Editing a nanobody against a Kazal-like domain

The target is a Kazal-like domain-containing protein from Metatheria.

Target sequence: MMKSAILAFLALATSTWAFSDDNQAKVSQVKGTKINCSKYSMVQDNGLLCPRFFDPLCGSDGNDYSNECMLCASNLEKKQNIRKLHDGKCVQCPKEEQPLCTLELRLHCASDGIAYSNKCTFCNAVVKSRNRLTLKNYGAC

Starting nanobody binder, numbered sequentially along its chain: EVQLVESGGGLVQAGESLRLSCAASGSLPGVFVMGWYRQPPGKQREGVAAILVNGATFYAESVKGRFAISKANAKNTVYLQMNSLRPEDTAVYYCKVEKRREDYWGQGTQVTVSS

Predicted structure:
Amino acid sequence: MMKSAILAFLALATSTWAFSDDNQAKVSQVKGTKINCSKYSMVQDNGLLCPRFFDPLCGSDGNDYSNECMLCASNLEKKQNIRKLHDGKCVQCPKEEQPLCTLELRLHCASDGIAYSNKCTFCNAVVKSRNRLTLKNYGAC
Amino acid sequence: EVQLVESGGGLVQAGESLRLSCAASGSLPGVFVMGWYRQPPGKQREGVAAILVNGATFYAESVKGRFAISKANAKNTVYLQMNSLRPEDTAVYYCKVEKRREDYWGQGTQVTVSS
Repeated sequence: MMKSAILAFLALATSTWAFSDDNQAKVSQVKGTKINCSKYSMVQDNGLLCPRFFDPLCGSDGNDYSNECMLCASNLEKKQNIRKLHDGKCVQCPKEEQPLCTLELRLHCASDGIAYSNKCTFCNAVVKSRNRLTLKNYGAC
Repeated sequence: EVQLVESGGGLVQAGESLRLSCAASGSLPGVFVMGWYRQPPGKQREGVAAILVNGATFYAESVKGRFAISKANAKNTVYLQMNSLRPEDTAVYYCKVEKRREDYWGQGTQVTVSS
């Protein structure tokens, strides 16, 4: 996709617009997937009426949402474009590595393709990566 | 005032199917959500499926692909088709109508899935 960058660069053409800048040309790192909210749009005029049952997901804003409809409702009410990062609650990691981790087994499949044994081991890897590592899903990869 | 009457529960073996029905009596004007919740033995009540007035459906992850919610608009009746039942689906199933400021619950129907 070569949209406004094409027009601007063709007018001011520099070699630094450059072949290797395709990552920079109007591309922003968009985390998560867009949720189809159109199926919820037929609720009352001033907002969505959502089911109240708990089926949480993590939004691209780092907030937990009780279910998909609730994320859609927030987007509509606040005129935002929050995307879904994964099913289940967001993971809150401490700023520093923990020297000892619990023995509880709850797999965390990370963006590096490794399934960490629990939150503690996953968060240690997140800290070690300087917060570049993200959760793809709970459970196995 | 809304009254909810559930039917269709029972004892089945794993892999079998059941269909639950919930009829809402009384007037249900406006926008509402109808759905099913369940309470497994010794656990908290959890959502199973819901259907909006416009027909859009919502499912808990544990039942996606096995359960199907539907409604008969003219009867204010919601159905839960439960296929490929597992012992983990054993619970009291409750019908619920959700409005913005109030909820109505049925009395519940027992579903027991033996292995």

All structures and binding effects described here are computed predictions, not experimental measurements.

What happens with V31Y, E98D and E102D? The binder's Val31 rests against target Gln44 and Leu49, while its Glu98 lies against target Arg52 and hydrogen-bonds to that residue's backbone. Binder Glu102 has no stable partner.

Result: The variant underperforms the starting design in silico, and no reliable binding pose emerges. Tyrosine may crowd the space around position 31, or the shorter Asp98 may fall short of the target backbone. The starting design remains the parent sequence.

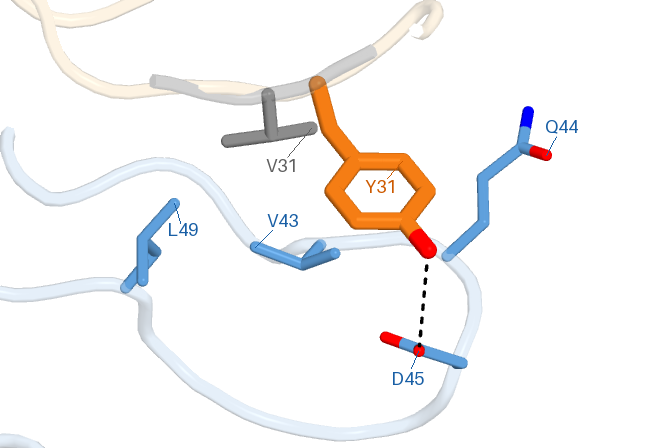
V31Y is shown with the old side chain in gray, the new in orange, and target Val43, Gln44, Asp45 and Leu49 in blue. Each close-up shows one of several predicted models, with close polar atoms joined by dashes; a bond that most other predictions lack is treated as absent in the text.

How do N54D and F58D fare in CDR2? Binder Asn54 hydrogen-bonds to the backbone of target Lys39 and touches Met42. Binder Phe58 sits against target Tyr40, Pro51 and Phe53.

Result: The pair is expected to reduce affinity and is dropped. The binder cannot be placed with confidence, plausibly because a small, charged aspartate is a poor partner for those target rings.

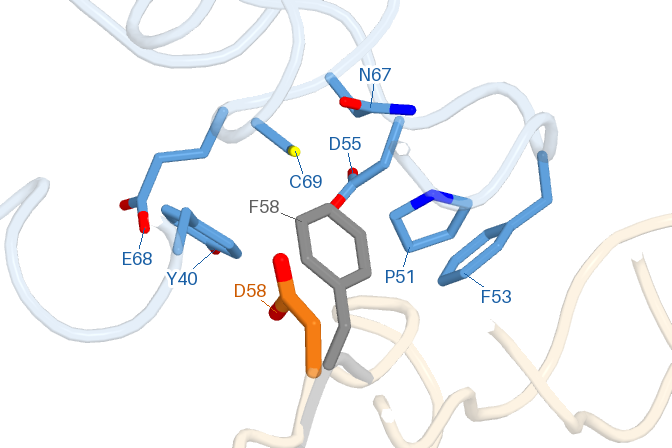
F58D is laid onto the parent's pose near target Tyr40, Pro51 and Phe53.

What about V33I, L52F and R100I? Binder Val33 touches target Leu49 and Pro51, binder Leu52 meets target Tyr40, and the backbone of binder Arg100 hydrogen-bonds to target Arg52.

Result: Predicted affinity is essentially unchanged, so the parent sequence stays. The new Phe52 reaches target Tyr40, Ser41 and Pro51, Ile100 meets target Val43, and Ile33 keeps only target Leu49. Binder Phe32 gains nonpolar contacts, but binder Glu98 lets go of target Arg52, so gains and losses may cancel.

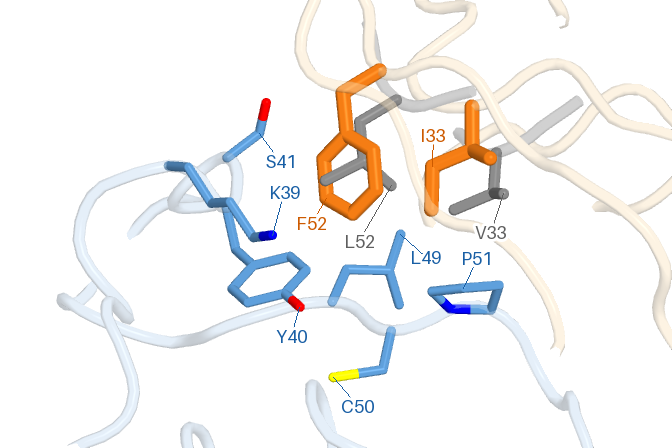
L52F and V33I appear with target Tyr40, Ser41, Leu49 and Pro51.

What follows from A56V and R101Y? Binder Ala56 only grazes target Lys39, and binder Arg101 makes similarly faint contact with target Arg52.

Result: These edits are expected to enhance affinity, and both enter the parent sequence. Val56 now rests against target Lys39, and binder Asp103 lies against target Arg52, while Tyr101 has no lasting contact. Valine may cover the hydrocarbon part of the lysine, and removing a positive charge near Arg52 may ease repulsion. Either could be responsible.

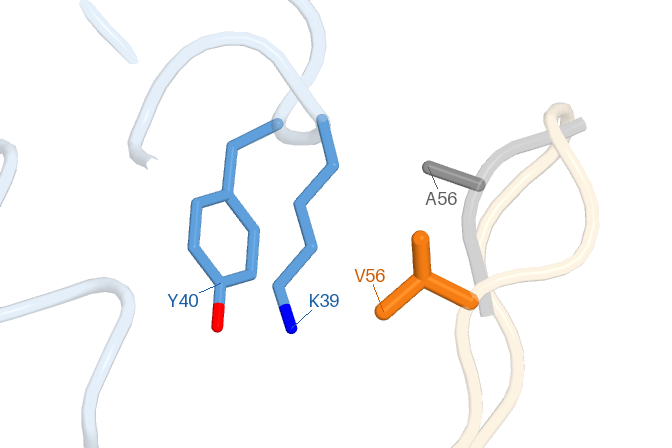
A56V is shown beside target Lys39 and Tyr40.

How does this parent sequence respond to V31T, L52Q and D103Y? Binder Val31 and Leu52 touch target Leu49 and Pro51, respectively, and binder Asp103 forms a salt bridge with target Arg52.

Result: In silico, the variant underperforms by a wide margin, gives no dependable pose and is discarded. Making nonpolar contacts more polar while removing a charge pair probably weakens several parts of the interface at once.

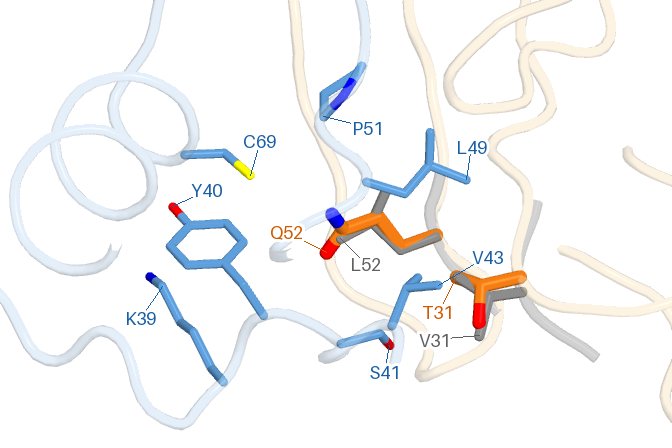
L52Q and V31T are overlaid on the parent's pose with target Tyr40, Leu49 and Pro51.

What do N54Y, E98D and Y101L do? Binder Asn54 hydrogen-bonds to the backbone of target Lys39. Binder Glu98 holds target Arg52 through a salt bridge and a hydrogen bond to its backbone, while binder Tyr101 has no regular partner.

Result: They are expected to reduce affinity and are not kept. The binder adopts a different pose, with Tyr54 against target Asp21, Gln24, Gln80 and Asn81, Asp98 paired with target Lys79, and Leu101 unengaged. These new contacts may reflect a poorer fit at the original site.

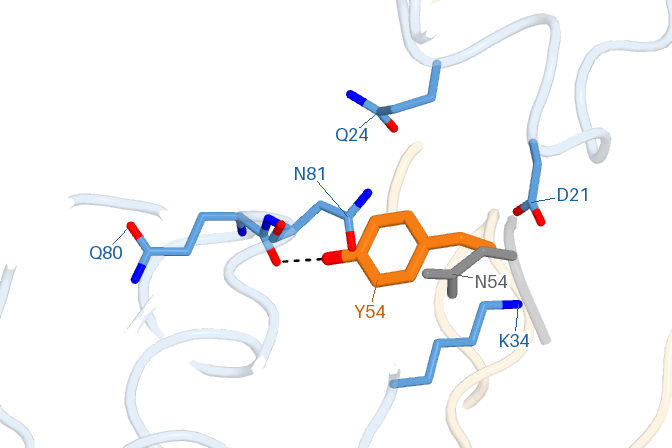
N54Y appears among target Asp21, Gln24, Lys34, Gln80 and Asn81, with the old binder laid onto the new pose.

Where do V31L, F32E and D103E lead? Binder Val31 contacts target Leu49, which binder Phe32 just brushes, and binder Asp103 pairs with target Arg52.

Result: A large reduction in affinity is expected, and the parent sequence stands. With no trustworthy pose, the cause is uncertain. Glu32 may bring a charge too near the target's leucine, and Glu103, though still acidic, may be too long for the original salt bridge geometry.

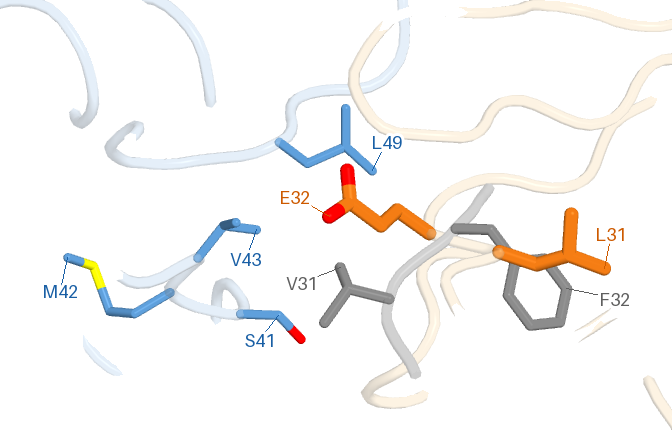
V31L and F32E are placed on the parent's pose near target Val43 and Leu49.

What is the effect of V33E, F58V and Y59N? Binder Val33 touches target Pro51, and binder Phe58 nestles among target Tyr40, Pro51, Phe53, Asn67 and Cys69. Binder Tyr59 skims target Phe53 and Asp55.

Result: This variant strongly underperforms in silico and is set aside, its placement unresolved. Valine probably cannot span the surface that phenylalanine covers, and glutamate beside the target's proline would give up water without gaining a charged partner.

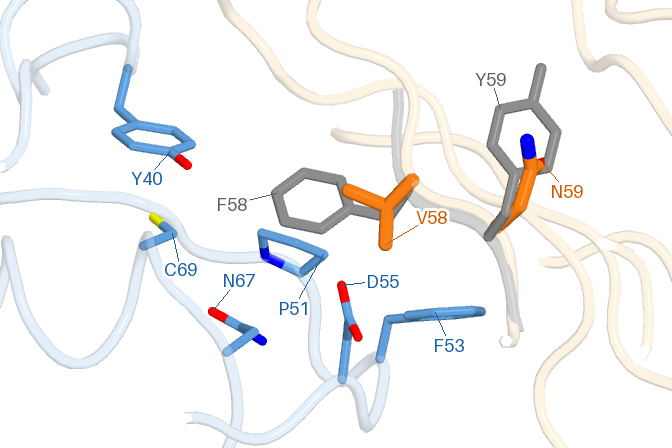
F58V and Y59N are laid onto the parent's pose beside target Tyr40, Pro51, Phe53 and Asp55.

How about N54S, F58L and D103Y? On the binder, Asn54 bonds to the backbone of target Lys39, Phe58 covers the patch around target Pro51, and Asp103 pairs with target Arg52.

Result: The combination is expected to reduce affinity sharply and is not carried forward. No convincing pose is found. Leucine is nonpolar but lacks a flat aromatic face, and tyrosine cannot form a salt bridge, so either loss could matter.

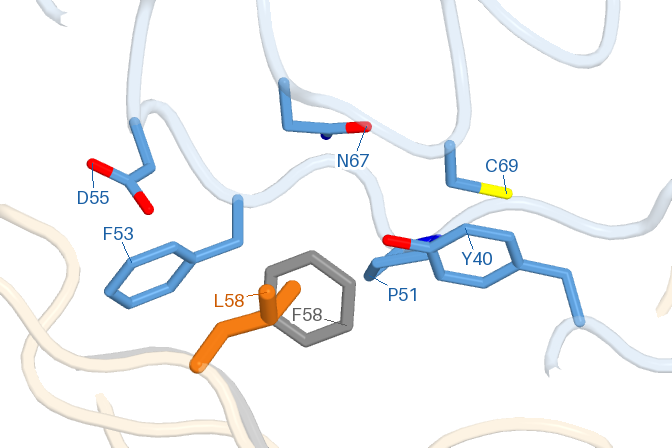
F58L is overlaid on the parent's pose among target Tyr40, Pro51, Phe53 and Asn67.

What comes of L28I, P29S and N54S? Binder Leu28 and Pro29, in CDR1, make no sustained target contact, while binder Asn54 has its hydrogen bond to the backbone of target Lys39.

Result: The variant greatly outperforms in silico and becomes the parent sequence. Ile28 and Ser29 still lack steady contacts, and Ser54 only grazes target Lys39. However, binder Phe32 now settles against target Leu49, Cys50 and Pro51, as binder Val31 leaves Leu49. Proline restricts the backbone, so replacing it may let CDR1 reposition Phe32, although no edit is tested alone.

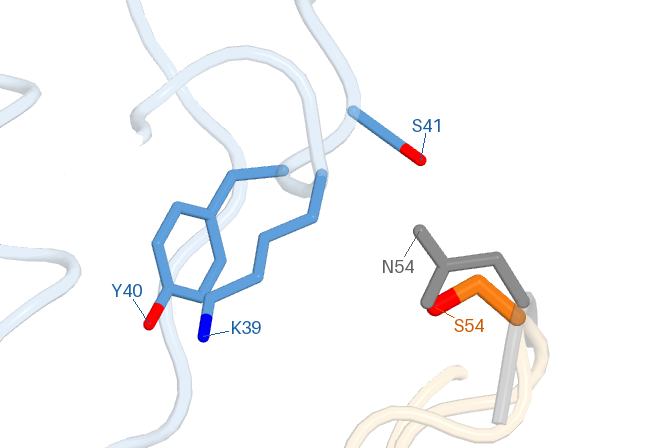
N54S is shown with target Lys39, Tyr40 and Ser41.

How do Y101N and D103H compare with this parent sequence? Binder Tyr101 lightly touches target Arg52, the salt bridge partner of binder Asp103.

Result: Reduced affinity is expected, so neither edit stays. Asn101 has no stable contact. His103 touches and hydrogen-bonds to target Arg52, but that arginine loses its salt bridges to the binder and its bond to the backbone of binder Lys99. A mostly neutral histidine seems an incomplete substitute for a negative charge.

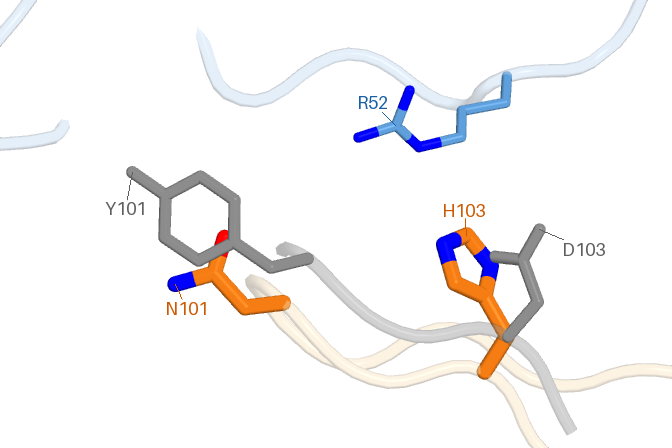
D103H and Y101N appear beside target Arg52.

What happens to CDR3 with K99I and R100Y? Binder Lys99 and Arg100 both hydrogen-bond to target Arg52 through their backbones. Arg100 also lies along target Val43 and Leu49 and forms a salt bridge with target Asp45.

Result: The pair underperforms severely in silico, lacks a reliable pose and is dropped. Losing the Asp45 pairing may contribute. Since isoleucine at position 100 is tolerated in an earlier variant, a change in loop shape is also plausible.

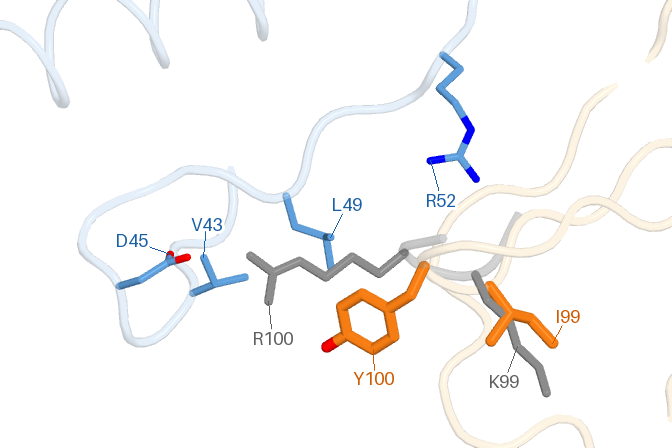
R100Y and K99I are laid onto the parent's pose with target Val43, Asp45, Leu49 and Arg52.

What do F32M, L52Y and D103E bring? Binder Phe32 covers target Leu49, Cys50 and Pro51, binder Leu52 touches target Tyr40 and Pro51, and binder Asp103 pairs with target Arg52.

Result: They are expected to reduce affinity greatly, leaving the pose uncertain and the parent sequence in place. Bulk alone at position 52 is a weak explanation, given the earlier tolerance of phenylalanine. The tyrosine hydroxyl, the loss of the Phe32 ring and the longer acid are all possible causes.

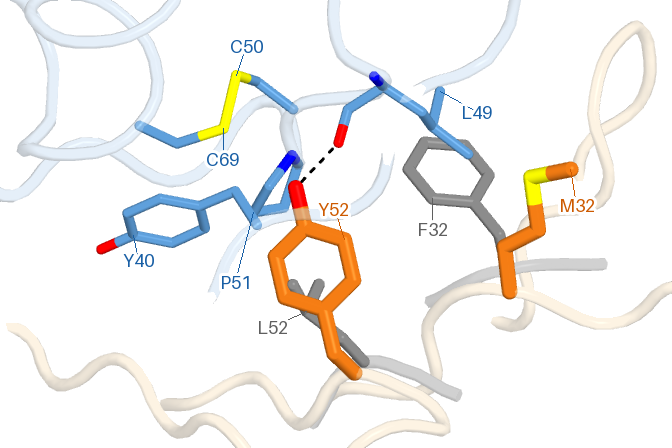
L52Y and F32M are shown near target Tyr40, Leu49, Cys50 and Pro51.

How do S54N and E102D play out? Binder Ser54 is in marginal contact with target Lys39, and the backbone of binder Glu102 hydrogen-bonds to target Arg52.

Result: The variant performs about level with the parent sequence in silico and is not adopted. Asn54 restores the bond to the target's Lys39 backbone, and Asp102 keeps the backbone bond to target Arg52. This suggests that the Lys39 bond adds little and that the earlier large gain owes more to the CDR1 edits.

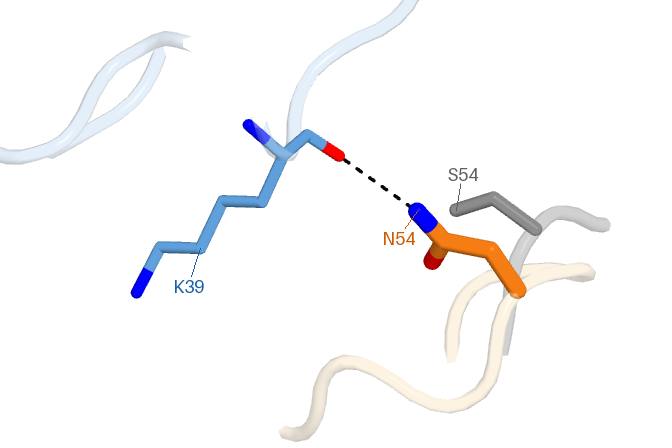
S54N appears next to target Lys39.

What about S54I, Y59G and R100Y? Binder Ser54 brushes target Lys39, and binder Tyr59 skims target Phe53 and Asp55. Binder Arg100 engages target Val43, Asp45, Leu49 and Arg52.

Result: The variant underperforms in silico and is not kept. Ile54 still only brushes target Lys39, and the Gly59 backbone bonds to target Asp55. Tyr100 retains target Leu49 and Arg52 but loses Val43 and the Asp45 salt bridge. Binder Lys99 and Glu102 also lose their backbone bonds to Arg52, so a looser CDR3 may outweigh the new bond.

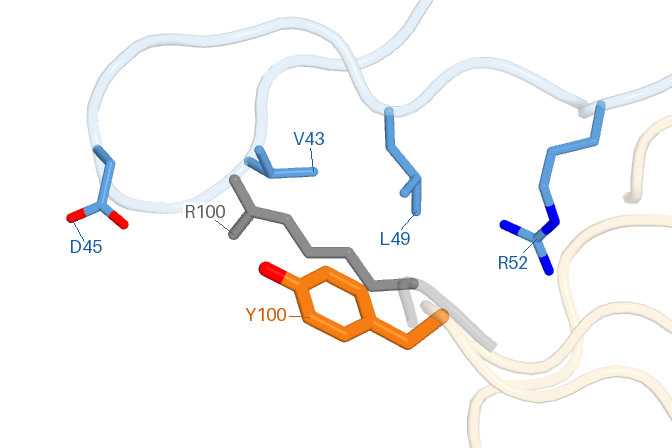
R100Y is shown with target Val43, Asp45, Leu49 and Arg52.

The best design overall carries L28I, P29S, N54S, A56V and R101Y. It far outperforms the starting design in silico, and its interface is predicted with moderate confidence.

Final sequence: EVQLVESGGGLVQAGESLRLSCAASGSISGVFVMGWYRQPPGKQREGVAAILVSGVTFYAESVKGRFAISKANAKNTVYLQMNSLRPEDTAVYYCKVEKRYEDYWGQGTQVTVSS

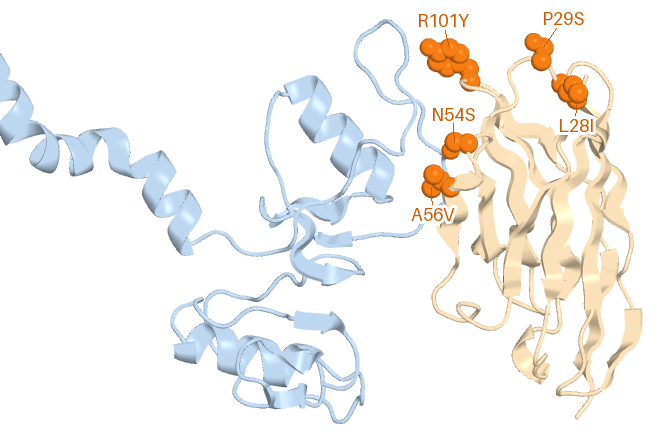
The final complex shows the target in pale blue and the binder in pale orange, with side chains that differ from the start as orange spheres.

Against this mostly loop-built site, the predictions favor nonpolar cover for target Tyr40, Leu49, Pro51 and Phe53. The binder supplies it with aromatic Phe32, Tyr37 and Phe58 and aliphatic Val33, Ala50 and Leu52, with Val56 beside target Lys39. They also favor surrounding target Arg52 with the binder's acidic Glu98 and Asp103 and the backbone at positions 99, 100 and 102, while binder Arg100 reaches target Asp45. Binder Ile28 and Ser29 may help indirectly by shaping CDR1, and position 54 appears to accept serine or asparagine.

The predictions disfavor variants that put charged or polar side chains on the nonpolar patch, shrink binder Phe58, disturb the CDR3 backbone bonds, or replace binder Asp103, even with glutamate. Because every variant combines edits, these patterns are firmer than any claim about a single substitution.